# Nanobody design against a DUF4258 domain-containing protein

Target sequence: MIYFQVKTPLGFFVSTTRAYWNRIITLKHPSMRGSEDNVQKTLSYPDEIRRSRQDKNVLLFYKRYGSIFICVVIRWHNNRGFIITTYKTTKIKEGESIWQK

Starting nanobody, numbered sequentially like the target: QVQLVESGGGVVQPGRSLRLSCAASGSDFSIIVSGWYRQAPGKQRELVASIRSHGGITNYADSVKGRFTISRDNSKNTMYLQMNSLKPEDTAVYYCYARALYRSSSGDVVVDDYWGQGTQVTVSS

A model of the two together, with the target as the first chain:
Amino acid sequence: MIYFQVKTPLGFFVSTTRAYWNRIITLKHPSMRGSEDNVQKTLSYPDEIRRSRQDKNVLLFYKRYGSIFICVVIRWHNNRGFIITTYKTTKIKEGESIWQK
Amino acid sequence: QVQLVESGGGVVQPGRSLRLSCAASGSDFSIIVSGWYRQAPGKQRELVASIRSHGGITNYADSVKGRFTISRDNSKNTMYLQMNSLKPEDTAVYYCYARALYRSSSGDVVVDDYWGQGTQVTVSS
């Protein structure tokens, strides 16, 4: 069931399933196909973590890769995180910073 | 909220050892970094040792390097300070400290700092 799981600097594990990862890369963000290693590195060694202003259960992990960032969006509940979505972006626009490298 | 409870303090002779424990409790929280501070009478509170949850990275005050060891229990929310080769200069109140992620009563995810009430360590002949 679990496709991958990593521990974050905030002290909890984040996971996804193969079914949910396939939903992300086929329906939401096809450009993330093949980016599993970078998503895991972004969760384990982010440059910054932000709390979403729109949804109080949501955290955003950002890491720079050259001219872009990868953002991994997770829901935190019961001291566990689950990937909601992930995408590439040129700017960090959303959320309140709660952790920096 | 997160509550920190220290134990293990006491009176010992120079050269002896003590082990302090700090148990963290609460609902729906995660420890980011934790550690120990100490305060001797008439002095400012100082960092003794810290340990990050991710990677197990430790940091020690110069005055305790080689004598004190900080660690965490893998199963949980408890950290320890092993204090070897104690000196009279180590006499102080030792405070457990943690920075933690938690869910506030309003439902917000918050990062905040927490302190224990302190445990006395006295090193005297």

All structures and binding outcomes here are computed predictions, and none comes from an assay.

## Step 1: positions 30 and 103

Computationally, the binder carrying serine 30 to valine in CDR1 and arginine 103 to lysine in CDR3 binds less well than the starting design. Valine removes a hydroxyl, and lysine keeps the positive charge with fewer hydrogen-bond donors. Neither design has a reliable pose, so contacts cannot explain the loss. The starting design remains the template, the best so far and the basis for the next step.

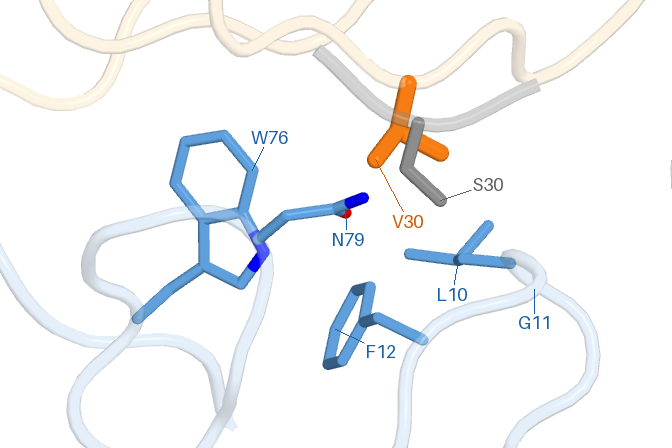
Serine 30 to valine near target Leu10, Gly11 and Phe12, with the old side chain gray, the new one orange and target residues blue. Only one of the repeated predictions is pictured each time, with dashes for its possible hydrogen bonds; some don't hold up in repeat predictions, and the text doesn't count them.

## Step 2: positions 30 and 53

After serine 30 to tyrosine and, in CDR2, serine 53 to tyrosine, the binder is predicted to hold the target more loosely than the template does. Both mutations put a large aromatic ring in place of a small polar group. With the pose still uncertain, there are no contacts to interpret, and the pair is dropped.

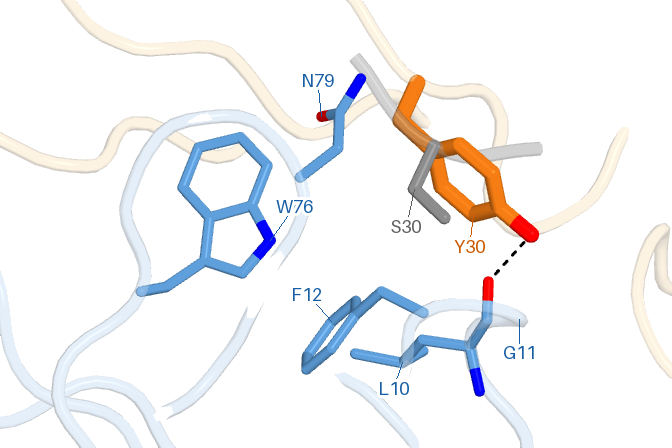
Serine 30 to tyrosine near target Leu10, Gly11 and Phe12.

## Step 3: positions 29 and 30

Phenylalanine 29 to tyrosine with serine 30 to asparagine is a predicted loss for binding. These CDR1 changes are modest, adding a hydroxyl to a ring and exchanging a hydroxyl for a larger amide. Again no dependable pose emerges to show why they fare worse, and the template stays.

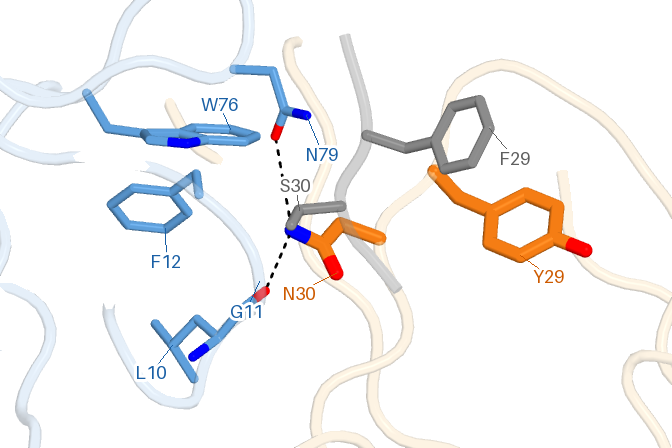
Phenylalanine 29 to tyrosine and serine 30 to asparagine near target Leu10, Gly11, Phe12 and Asn79.

## Step 4: position 109

Computationally, the binder carrying valine 109 to isoleucine in CDR3 binds far better than the template. It also settles into a well-defined pose. The backbone of Ile109 hydrogen-bonds to target Arg51, and the residue rests against target Lys56, Asn57, Leu59 and Trp76.

Isoleucine is only one carbon larger than valine. That extra reach may fill the space beside the target's nonpolar Leu59 and Trp76 and anchor the loop, although there is no reliable valine pose to compare. This design becomes the template.

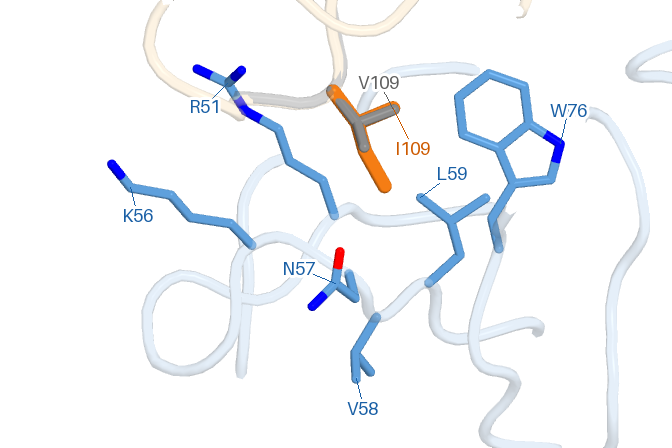
Valine 109 to isoleucine among target Arg51, Lys56, Asn57, Leu59 and Trp76.

## Step 5: positions 30, 32, 102 and 110

After serine 30 to arginine, isoleucine 32 to proline, tyrosine 102 to glutamate and valine 110 to isoleucine, the binder is expected to hold the target far more loosely than the template does. The pose is no longer reliable.

In the template, Ser30 hydrogen-bonds to the backbone of target Leu10, Gly11 and Phe12, and Ile32 lies against target Leu10. In CDR3, Tyr102 only grazes target Trp76, as Val110 does target Arg51. The CDR1 mutations are plausible causes, since arginine is bulky and proline restricts the backbone, but none of the four is tested alone. All are discarded.

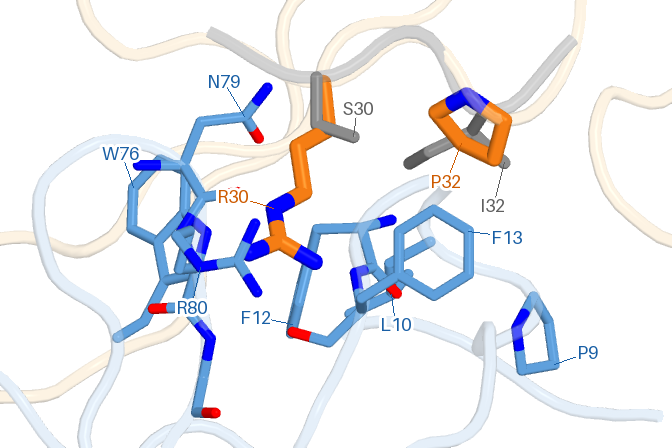
Serine 30 to arginine and isoleucine 32 to proline, overlaid on the template's pose near target Pro9, Leu10, Phe12 and Asn79.

## Step 6: positions 30 and 106

Serine 30 to alanine with serine 106 to glutamate is a large predicted loss for binding. Ala30 touches target Phe12 but, lacking a hydroxyl, gives up the hydrogen bonds to the target backbone. In CDR3, the backbone of Ser106 bonds to target Lys56, whereas Glu106 makes no lasting contact despite a charge that might suit lysine.

CDR2 also changes partners. Binder Ser53 and His54 lose their hydrogen bonds to target Lys7 and bond to the backbone of target Pro9, while His54 leaves target Thr8. Binder Arg52 reaches the backbone of target Gln100. The new bonds apparently do not repay the lost ones, and the template stays.

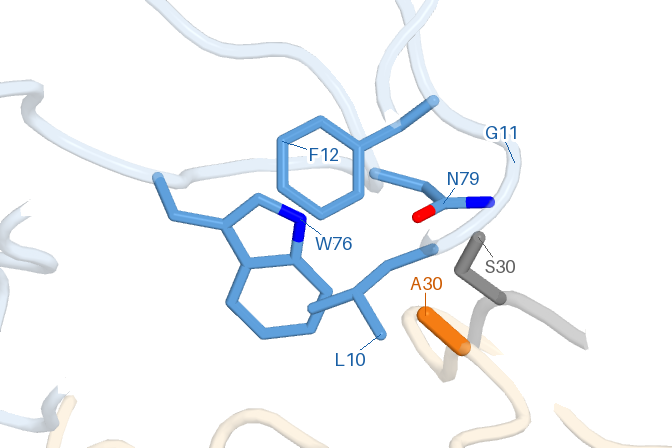
Serine 30 to alanine beside target Leu10, Gly11 and Phe12.

## Step 7: positions 32 and 110

Computationally, the binder carrying isoleucine 32 to tryptophan and valine 110 to aspartate binds far less well than the template. Trp32 keeps the contact with target Leu10 and adds target Trp99. Asp110 turns a glancing contact with target Arg51 into a salt bridge, and binder Ser30 now lies against target Phe12.

These contacts look favorable and do not explain the result. Fitting a large ring or stripping water from a charge could carry a hidden cost. Neither mutation is kept.

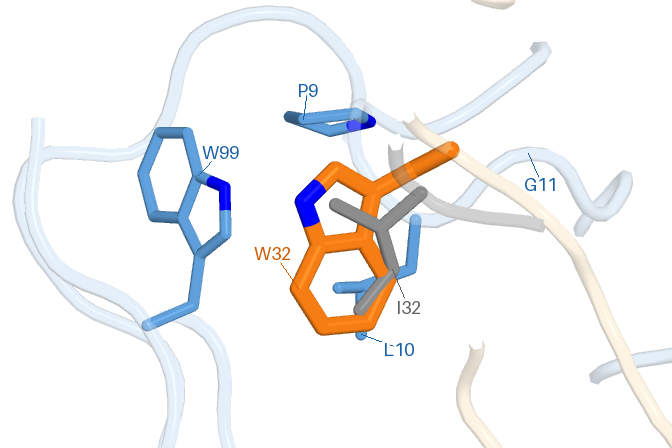
Isoleucine 32 to tryptophan beside target Leu10 and Trp99.

## Step 8: positions 28 and 31

After aspartate 28 to glycine and isoleucine 31 to leucine, both in CDR1, the modelled hold on the target is far looser than the template's. The pose becomes uncertain. In the template, Asp28 hydrogen-bonds to the backbone of target Asn78 and Asn79, while Ile31 only brushes target Leu10 and Gly11. Glycine removes the carboxylate and makes the loop more flexible, so it is the likelier cause, though the leucine may contribute. The template is unchanged.

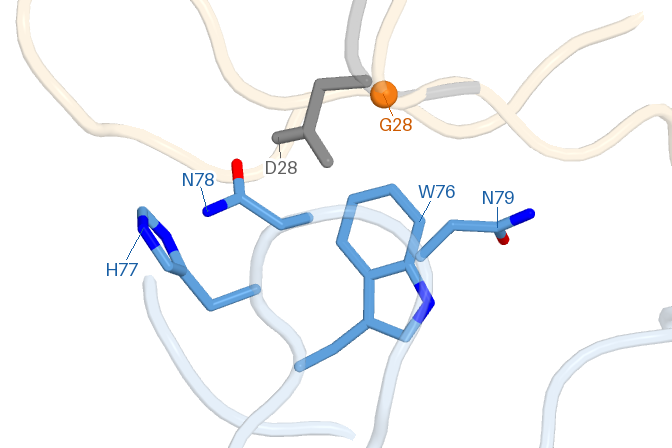
Aspartate 28 to glycine beside target Trp76, Asn78 and Asn79.

## Step 9: position 103

Arginine 103 to tyrosine is a large predicted loss for binding. In the template, Arg103 hydrogen-bonds to the backbone of target Lys56 and Trp76, bonds to target Asn57 and lies against Trp76. With tyrosine, no reliable pose remains.

Arginine's flat guanidinium group can donate hydrogen bonds in several directions while resting on a ring. Tyrosine could supply the flat surface but probably not that network. Because this mutation is made alone, the loss belongs to position 103, and Arg103 stays.

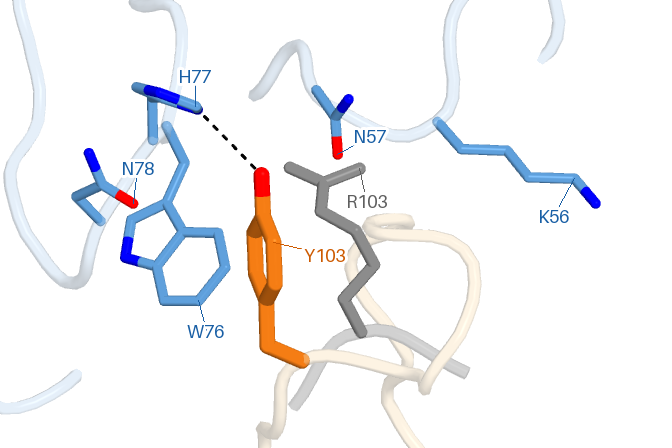
Arginine 103 to tyrosine near target Lys56, Asn57 and Trp76.

## Step 10: position 108

Computationally, the binder carrying aspartate 108 to lysine in CDR3 binds comparably to the template. Asp108 makes only marginal contact with target Arg51 and Lys56, and Lys108 puts a positive charge close to the positive Arg51. Reversing the charge makes little difference, which suggests an exposed position where water screens the repulsion. The template keeps Asp108.

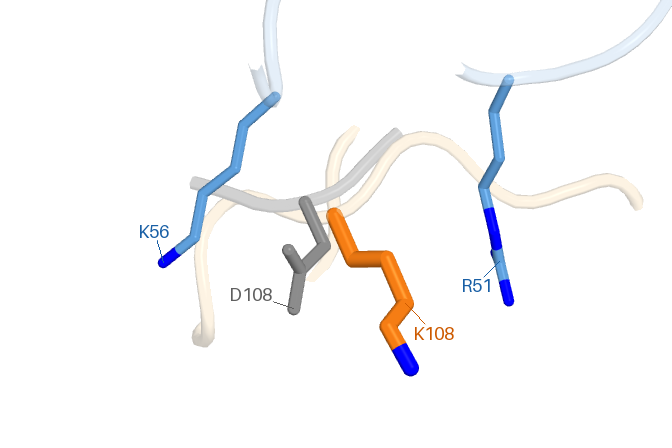
Aspartate 108 to lysine near target Arg51 and Lys56.

## Step 11: positions 108 and 111

After aspartate 108 to arginine and valine 111 to isoleucine, the binder is predicted to hold the target more tightly than the template does. Like lysine before it, Arg108 places a positive charge near target Arg51. Ile111 in CDR3 rests on target Ile98, as valine did, and binder Ser30 gains a contact with target Phe12.

A slightly larger nonpolar side chain may fit Ile98 better, but the contacts give no clear explanation and neither mutation is isolated. Both enter the template.

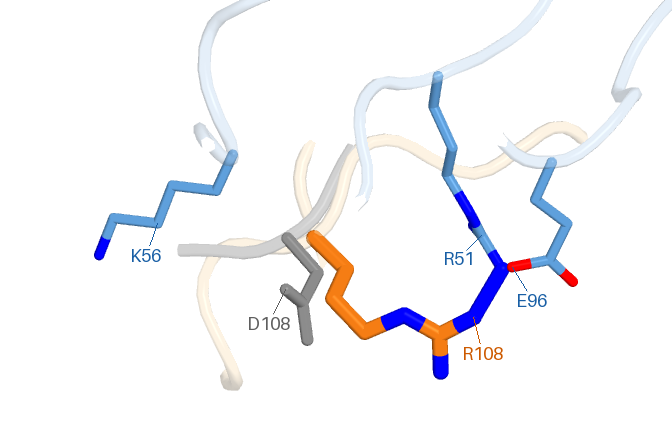
Aspartate 108 to arginine near target Arg51, Lys56 and Glu96.

## Step 12: position 101

Leucine 101 to phenylalanine in CDR3 is a large predicted loss for binding. Leu101 sits against a hydrophobic patch formed by target Leu10, Phe12 and Trp76, and with phenylalanine the binder has no dependable pose. Both side chains are nonpolar, so shape is the probable issue: a rigid ring may not fit where branched leucine does. Leu101 stays.

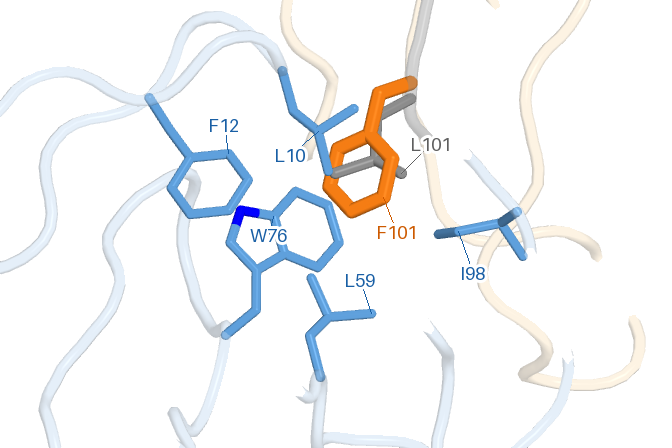
Leucine 101 to phenylalanine among target Leu10, Phe12, Leu59 and Trp76.

## Step 13: positions 28, 29, 101 and 103

Computationally, the binder carrying aspartate 28 to leucine, phenylalanine 29 to serine, leucine 101 to glycine and arginine 103 to alanine binds far less well than the template. No reliable pose remains.

The mutations remove the Asp28 carboxylate beside target Asn78 and Asn79, the Leu101 side chain on the hydrophobic patch and the Arg103 hydrogen-bonding group. In the template, Asp28, Leu101 and Arg103 all touch target Trp76. Phe29 bonds to target Asn79 through its backbone, which serine could in principle also do. The blame cannot be divided, and all four mutations are dropped.

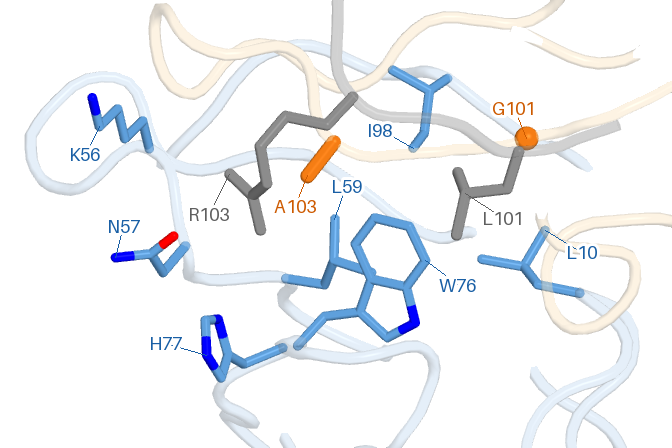
Leucine 101 to glycine and arginine 103 to alanine, overlaid on the template's pose near target Leu10, Lys56, Asn57 and Trp76.

## Step 14: positions 30 and 108

After serine 30 to glutamine and arginine 108 to histidine, the binder is expected to hold the target far more loosely than the template does. The pose again becomes uncertain. Glutamine can form hydrogen bonds, but may be too long to fit where Ser30 meets the backbone of target Leu10, Gly11 and Phe12. Position 108, near target Arg51, has accepted aspartate, lysine and arginine, so suspicion falls on position 30 without clearing the histidine. The template stays.

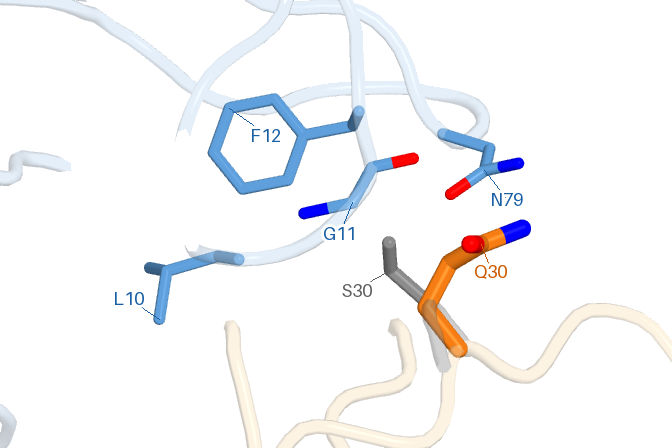
Serine 30 to glutamine near target Leu10, Gly11, Phe12 and Asn79.

## Step 15: positions 33, 55, 100 and 104

The combination of valine 33 to isoleucine in CDR1, glycine 55 to aspartate in CDR2, and alanine 100 to valine and serine 104 to aspartate in CDR3 is a predicted gain for binding. None of these positions makes a lasting target contact before or after. Elsewhere, binder Asp28 gains contact with target Asn78, and binder Ile111 with target Trp99.

The effect may be indirect, with larger side chains supporting the loops or added negative charge suiting a target rich in lysine and arginine. No single mutation can be credited, and all four enter the template.

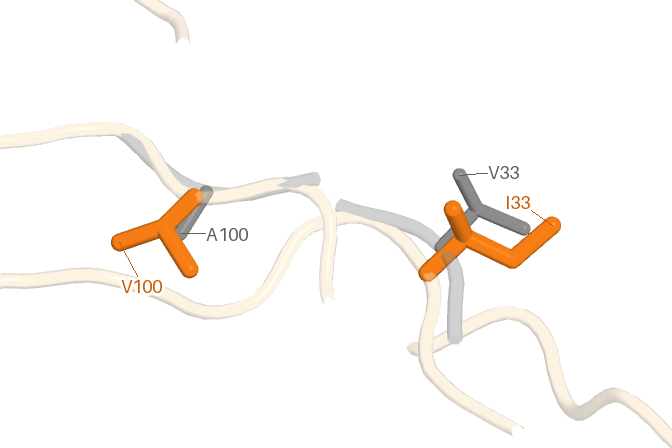
Valine 33 to isoleucine and alanine 100 to valine, with no target residue close enough to be drawn.

## Step 16: positions 28, 106, 110 and 111

Computationally, the binder carrying aspartate 28 to tyrosine, serine 106 to tyrosine, valine 110 to lysine and isoleucine 111 to methionine binds far less well than the template. Tyr28 still touches target Asn78 but loses target Trp76 and the hydrogen bonds to the Asn78 and Asn79 backbone. Met111 only skims target Leu10 and Ile98, where isoleucine rests on Ile98 and Trp99. Binder Ile109 also loses contact with target Asn57.

Tyr106 keeps the backbone bond to target Lys56, and Lys110 grazes target Arg51 much as valine does. This points toward positions 28 and 111, though neither is isolated. The template is retained.

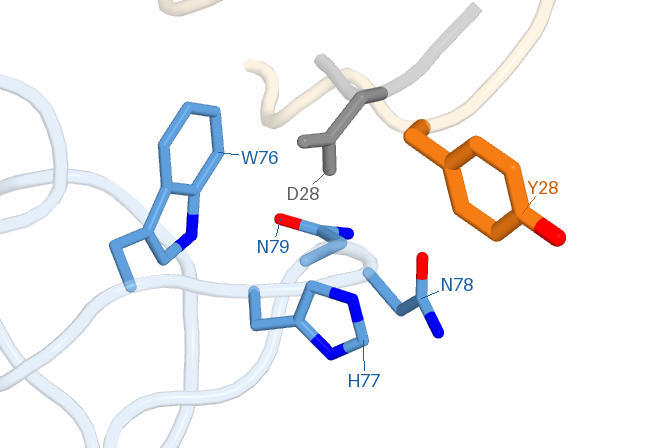
Aspartate 28 to tyrosine beside target Trp76, Asn78 and Asn79.

## What the target wants from a binder

The best design is the template from step 15, which combines the mutations of steps 4, 11 and 15. It has a confident pose and is predicted to bind far better than the starting design.

Final sequence: QVQLVESGGGVVQPGRSLRLSCAASGSDFSIIISGWYRQAPGKQRELVASIRSHDGITNYADSVKGRFTISRDNSKNTMYLQMNSLKPEDTAVYYCYARVLYRDSSGRIVIDDYWGQGTQVTVSS

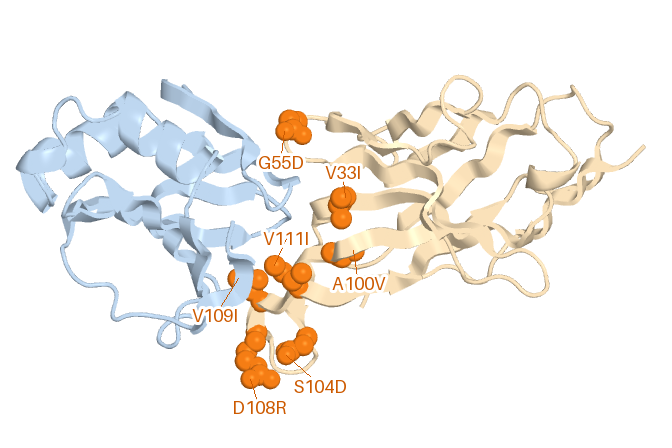
The final complex, with the target pale blue, the binder pale orange and side chains that differ from the start as orange spheres.

The predictions favor branched aliphatic side chains on the target's hydrophobic surface. Binder Leu101 covers target Leu10, Phe12 and Trp76, and binder Ile109 lies against Leu59 and Trp76. Binder Ile111 meets target Ile98 and Trp99, and binder Ile32 meets Leu10. Size appears to matter closely, since isoleucine far outperforms valine at 109, while phenylalanine fares far worse than leucine at 101.

They also favor polar groups that reach the target's backbone: binder Asp28 at target Asn78 and Asn79, binder Ser30 at target Leu10 through Phe12, and binder Arg103 at target Lys56 and Trp76. In CDR2, which holds the target around Lys7, His54 bonds to the backbone of target Lys7 and Ser44 and rests against Thr8, Pro9 and Tyr45.

The predictions argue against aromatic replacements for Leu101 or Arg103. Every variant that replaces Asp28 or Ser30 also fares worse, though always alongside other mutations. Charge pairing with target Arg51 is a poor guide, since a like charge at 108 is tolerated and the variant with a salt bridge from 110 does badly. Modest changes at positions that do not touch the target can improve predicted binding when the main contacts are kept.